Side-chain replacements in a minibinder against a tail completion protein

The target is a tail completion protein, or possibly one domain of it. Its binding site is a face of beta strands that mixes hydrophobic and polar side chains and is bordered by loops.

Target sequence: MTYTDPVQVLRDAITRATGVKTVRVLQEGSLPDTWPLPLVHVYGVQSQDLDYERISSIAIDVYAKTPTGSGGVGAEALADQVADALAARPVVGASGWVDSVDVSSRLVVRDVYGVVEVVGLNVDATHRPTD

Starting binder, 70 residues long: MSESYRIFLKLEIIAFRRQYRVLAERTGDPDMTVEEFDELFEKSKGATDEELEEIYRQMEEALEKIKAKA

Computed backbone of the complex, before any changes:
């Protein structure tokens, strides 16, 4: 019995909806000089198996340049776009689909050294075996 | 330490905190308590470069240990 990879499905859906690159793992020494901002970090935290489905806890960290008053897209606005993309039933990506995604919490916006804003979403993805 | 590496460490520390809180709720008796983990997170806010790297290593180690228990 094989479960769809919910992290990859969410990554696909986020990029399709927003045009923003996603990663599973941040690279040492890379930001902001190496990766374009904005950027979305999508990673699994834990899964729980029920009778015929799995609920996967997934974290989604949205990174954007700290606005300097010019009206550029900030991390909070991008996080809203991400949440909107994941509201579909089902959420579909190139690698498969998940039945639903529910946002369980939203983290406080953080400013990293005046350069990067961070907004996090905790989500629960409900998905089923592919076979 | 370069600015990009410092930013990388801080972003990872934020991600570690998000993971640890979830895992600790389901583990019950982690070697490092959520309170101790959060103290490291708070110390990272004003850390020197050397302190930031040490905090990163401690949080990463604690996260790996709790993942092994889950």

All structures and binding changes described here are computed predictions, not laboratory observations. Each trial modifies the current lead, the best design so far, and is compared with it. At the start, the binder lays its first helix across the site, touching the target loops around Glu28 and Tyr113 at one end and the strand bearing Val45 at the other.

Following I7Y+I14H, the first trial, the binder is predicted to hold the target far less tightly. Binder Ile7 rests against target Val112 and Val115, while Ile14 grazes Arg110, Val112 and Val118. Larger, more polar rings may fit poorly among these valines, but the variant has no reliable pose in which to check this.

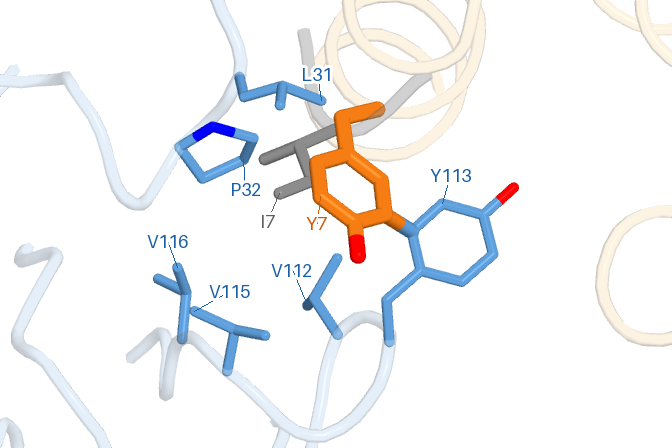
I7Y near target Val112, Tyr113 and Val115, with the old side chain gray, the new one orange and target residues blue. Here and below, any dashes link polar atoms that lie close in one sampled model; the text goes by what most predictions agree on, which may be fewer bonds.

Variant S4K+K10M is predicted to lower affinity sharply. Binder Ser4 hydrogen-bonds to the backbone of target Gly29, and Lys10 lies against Val112 and Tyr113. A long lysine may be unable to reproduce serine's close-range bond, although the new contacts are uncertain and either replacement could be responsible.

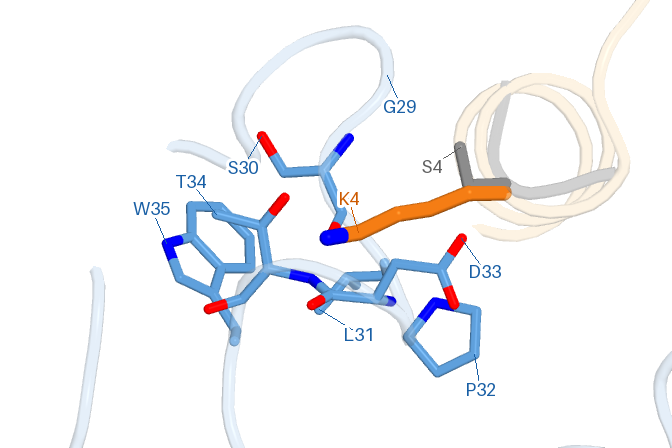
S4K laid onto the earlier design's pose, near target Gly29, Leu31 and Asp33.

The L11F+E12Q variant is expected to associate with the target much less readily than the current lead. Binder Leu11 touches target Tyr63, and Glu12 touches Leu26. The pair adds bulk and removes a negative charge, and without a dependable model of the complex, crowding near Tyr63 is only one possible explanation.

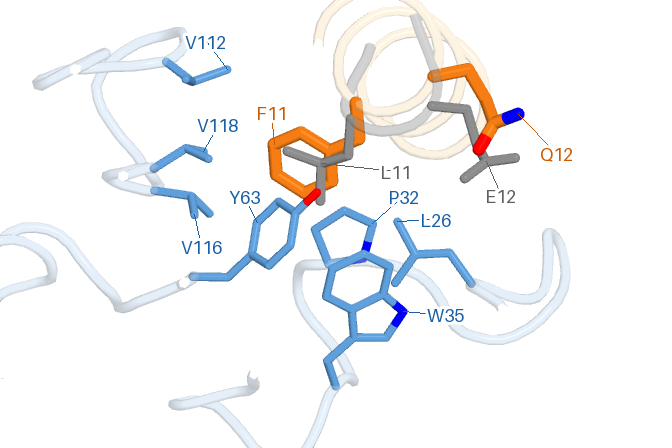
L11F+E12Q near target Leu26, Trp35 and Tyr63.

Y5T+R18Y makes predicted binding far weaker. Binder Tyr5 leans on target Glu28, while Arg18 forms a salt bridge with Asp61 and hydrogen bonds to Tyr43, Asn122 and the Leu121 backbone. The variant cannot be placed with confidence, but a rigid, neutral tyrosine seems unlikely to sustain that network.

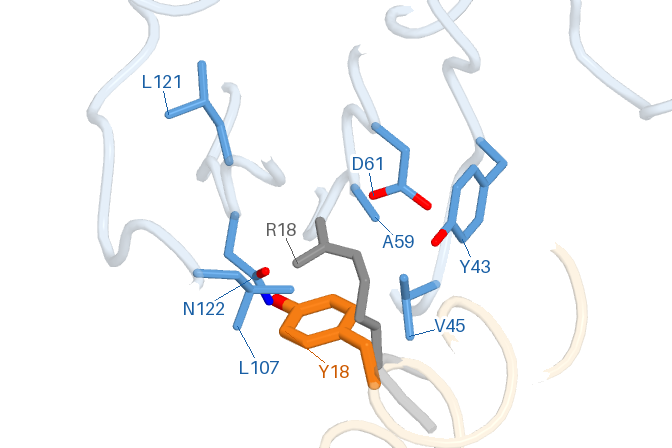
R18Y laid onto the earlier design's pose, near target Tyr43, Asp61 and Asn122.

In the modelled complex, R6L+K10I binds far less favorably than the current lead. Binder Arg6 and Lys10 both lie against target Tyr113, with Lys10 also reaching Val112. Two flexible, charged side chains become branched hydrocarbons, which may suit this loop poorly in combination, though no clear pose emerges.

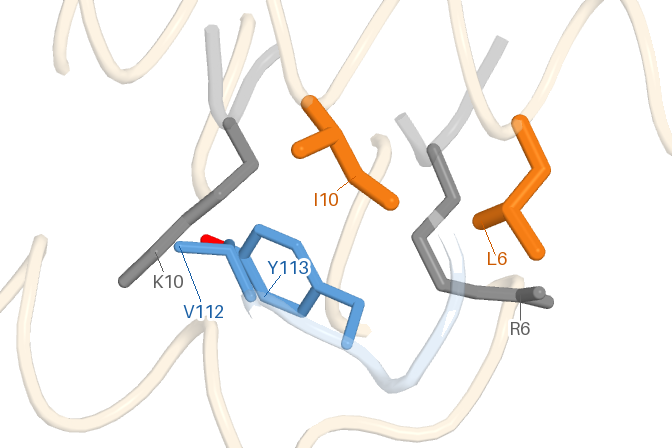
R6L+K10I beside target Val112 and Tyr113.

For L11I+R18Y, the computed verdict is strongly detrimental. The binder side chain facing target Tyr63 changes its branching, and the arginine paired with Asp61 again becomes tyrosine. The new contacts are unresolved. Two large losses sharing R18Y cast suspicion on it, but neither isolates it.

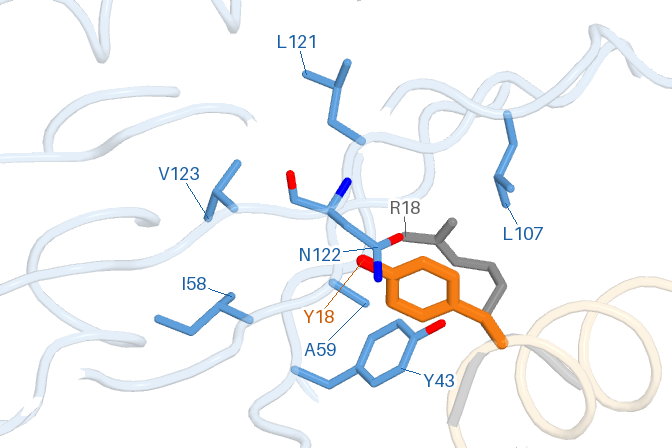
R18Y laid onto the earlier design's pose, near target Tyr43, Leu107 and Asn122.

With A15I alone, the binder is predicted to grip the target much less tightly. Binder Ala15 sits just within reach of target Tyr43 and Asp61, and the variant finds no convincing placement. Light contact need not mean spare room: alanine's small size may be what lets the helix approach the strands.

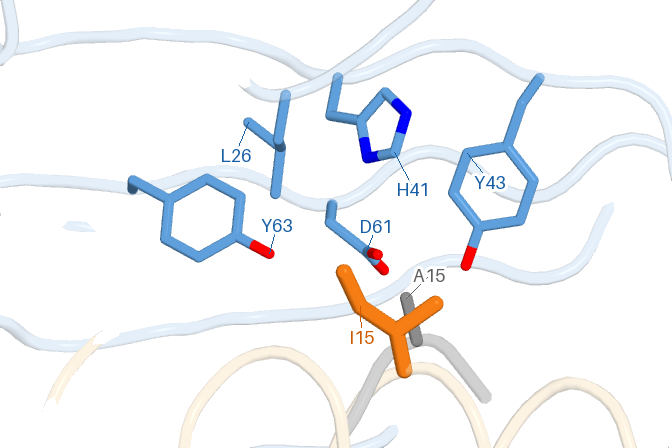
A15I near target Tyr43, Asp61 and Tyr63.

Variant K10L+L11F is predicted to be strongly affinity-lowering. It alters binder Lys10, next to target Val112 and Tyr113, and Leu11, next to Tyr63, leaving the binding geometry uncertain. Phenylalanine at position 11 now appears in two unfavorable pairs, which hints that the ring is too large there.

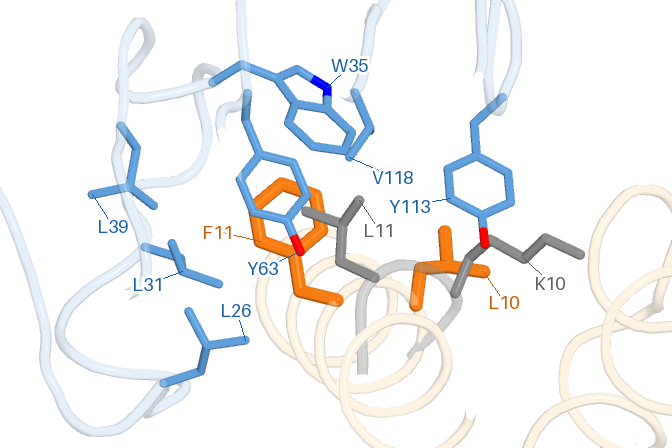
K10L+L11F near target Leu26, Tyr63 and Tyr113.

The R6W+R18S variant is expected to associate far less readily than the current lead. Tryptophan takes the place of the binder arginine beside target Tyr113, and serine is probably too short to span Asp61 and Asn122 as binder Arg18 does. No trustworthy pose is available to test that reading.

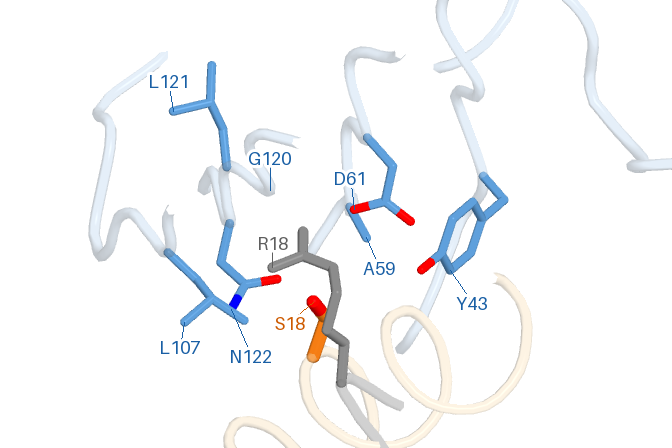
R18S near target Asp61, Leu121 and Asn122.

F8I makes computed binding much weaker. Binder Phe8 covers target Leu26, Gln27 and Glu28. Isoleucine is also hydrophobic, so the loss suggests that the ring's reach and flat face matter, although the variant's own contacts are unknown. The starting design remains the current lead.

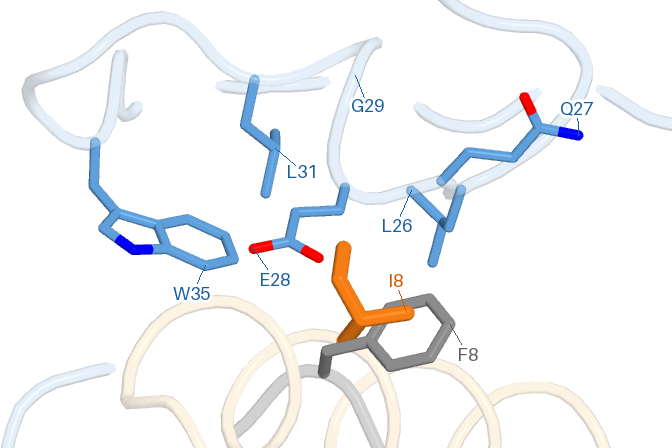
F8I beside target Leu26, Gln27 and Glu28.

Modelled with the target, R6K+K10V binds more favorably than the current lead, and both replacements are carried forward. Binder Lys6 still touches target Tyr113, and Val10 keeps the contacts with Val112 and Tyr113. The gains appear on the binder's second helix, where Phe37 meets target Arg110, Asp38 forms a salt bridge with it, and Phe41 reaches Val112. Unlike R6L+K10I, this pair retains a positive charge at position 6 and puts a smaller residue at 10. Either feature might let the binder settle closer to the loop.

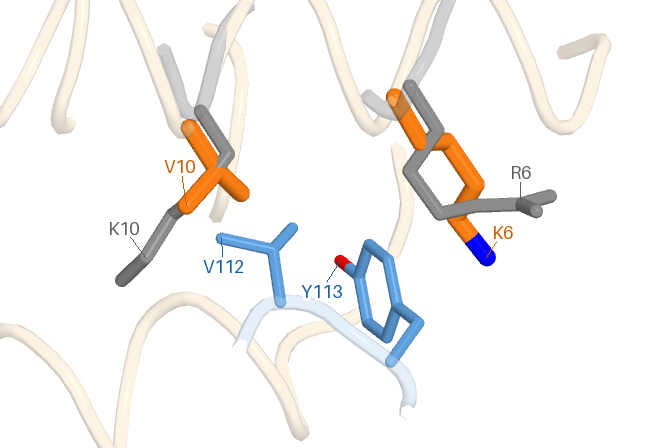
R6K+K10V beside target Val112 and Tyr113.

For I7N+A15M, the predicted effect is severely detrimental. In the current lead, binder Ile7 nestles against target Val112, Tyr113 and Val115, and Ala15 still skims Tyr43 and Asp61. The variant has no well-defined pose, but it echoes earlier losses by making position 7 more polar and position 15 larger.

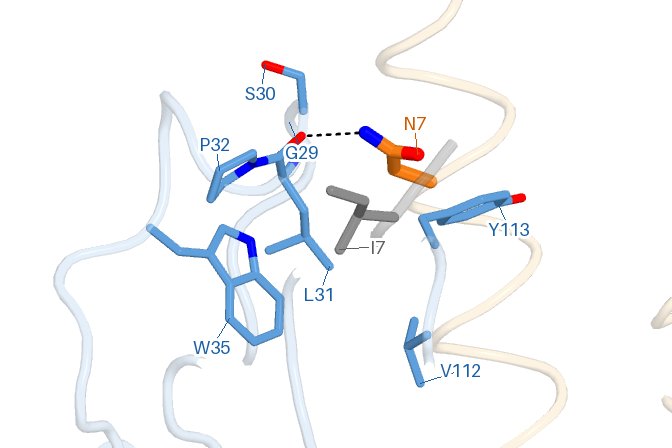
I7N near target Pro32, Val112 and Tyr113.

Following R18Q, the binder is predicted to bind more tightly, and this variant becomes the current lead. Binder Gln18 exchanges the salt bridge to target Asp61 for a hydrogen bond. It keeps the bonds to Asn122 and the Leu121 backbone, along with the packing against Leu107 and Gly120. Binder Arg21 also gains a hydrogen bond to target Ser105. The position therefore appears to need well-placed hydrogen-bonding groups more than a charge. Glutamine offers a donor and an acceptor on a flexible arm, whereas tyrosine is rigid and serine short.

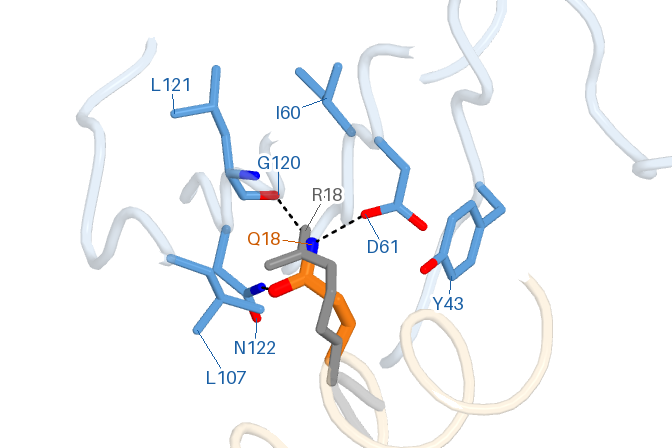
R18Q among target Asp61, Leu107, Leu121 and Asn122.

Variant V22I+F41Y is predicted to reduce affinity greatly and is set aside. Binder Ile22 touches target Val45 and Asn122 just as valine does. Tyr41 keeps phenylalanine's contact with target Arg110 and adds a hydrogen bond to the Asp111 backbone, while the backbone of binder Lys45 loses its bond to Tyr113. These modest differences do not explain so large a drop.

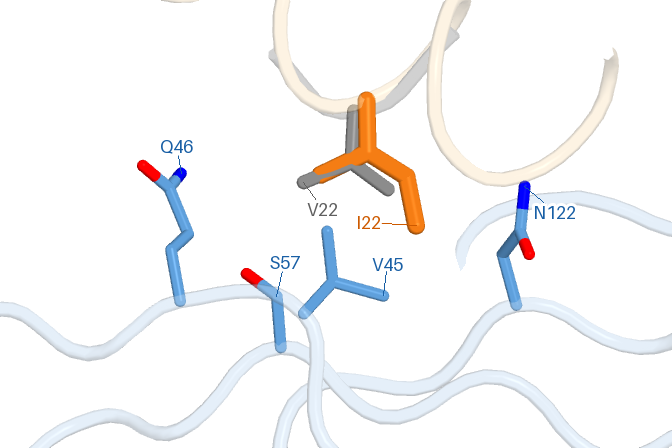
V22I near target Val45, Gln46, Ser57 and Asn122.

The Y5K+K45L variant is expected to associate more readily than the current lead, and it takes over that role. Binder Lys5 preserves the packing against target Glu28 and adds a salt bridge to it. Leu45 gives up lysine's hydrogen bonds to target Asp111 and Tyr113 and its packing on the latter, and only brushes Val109.

The surrounding interface shifts too. Binder Ile14 gains contact with target Val109, and binder Arg17 and Phe41 meet Leu107 as Gln18 leaves it. Binder Phe37 and Asp38 let go of target Arg110. The benefit could come from the new charge pair, from this repacking onto hydrophobic strand residues, or from both.

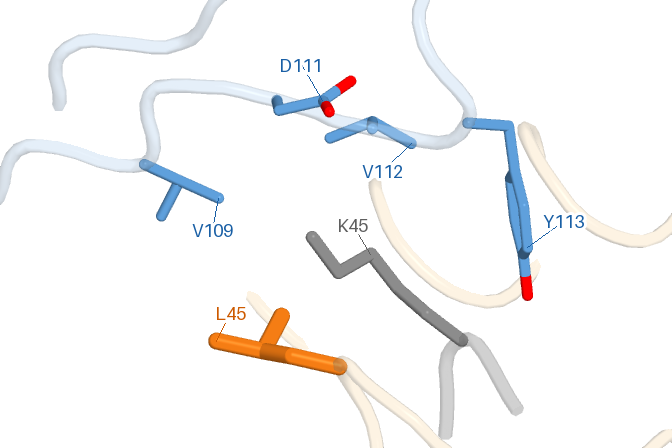
K45L near target Val109, Asp111 and Tyr113.

I14F+F41I makes predicted binding weaker, so the current lead stays. Binder Phe14 retains isoleucine's contacts with target Val109 and Val118 and extends to Asp61, Leu107 and Gly120, but Ile41 loses Leu107 and finds no lasting partner. Elsewhere, binder Val22 gains target Asn122 and Val10 loses Tyr113. The broader footprint at 14 may fail to repay these losses, or the ring may sit poorly beside charged Asp61.

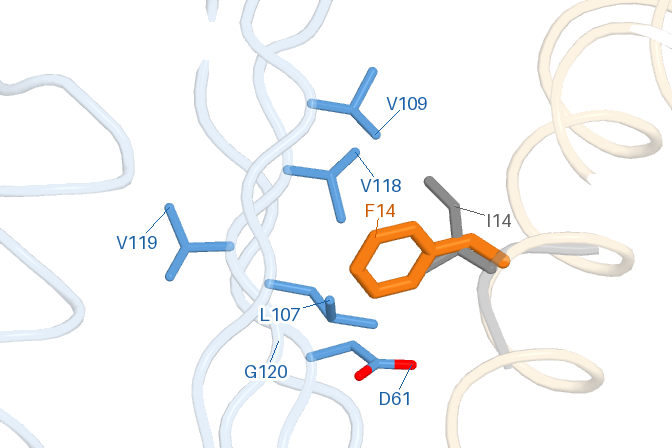
I14F near target Asp61, Leu107, Val109 and Val118.

The best design overall is Y5K+R6K+K10V+R18Q+K45L. It is predicted to bind far better than the start, and its interface is modelled with confidence.

Final sequence: MSESKKIFLVLEIIAFRQQYRVLAERTGDPDMTVEEFDELFEKSLGATDEELEEIYRQMEEALEKIKAKA

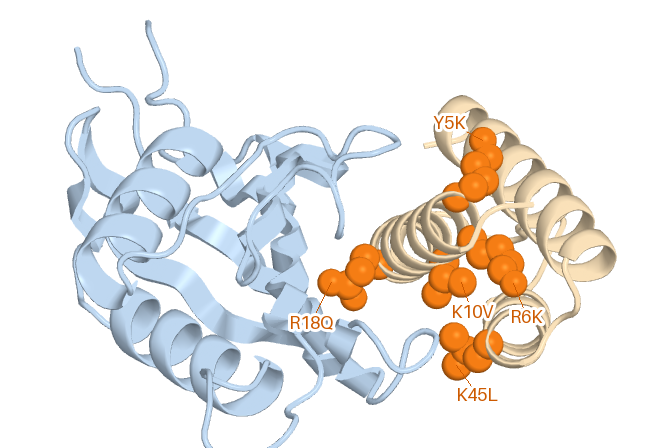
The whole final complex, with the target pale blue, the binder pale orange and the side chains that differ from the start as orange spheres.

For this target, the predictions favor an interface carried mainly by the binder's first helix. Its hydrophobic center has an aromatic ring at position 8 over target Leu26 to Glu28, with aliphatic side chains at 7 against Val112 and Val115, at 11 against Leu26, Leu31 and Tyr63, and at 14 against Val109 and Val118. Alanine suits position 15 beside Tyr43, and glutamine at 18 supplies hydrogen bonds to Asp61, Leu121 and Asn122. Binder Gln19, Val22, Leu23 and Arg26 cover the target strand from Tyr43 to Gln46, while Phe41 reaches Leu107 from the second helix.

Lysine at 6 with valine at 10 is favored beside target Tyr113, as is lysine at 5, opposite Glu28, with leucine at 45, though each is supported only as a pair. The clearest things to avoid are added bulk at 15 and loss of the ring at 8. Paired replacements also argue, less directly, against polar residues at 7, rings at 11 or 14, tyrosine or serine at 18, and replacing Phe41.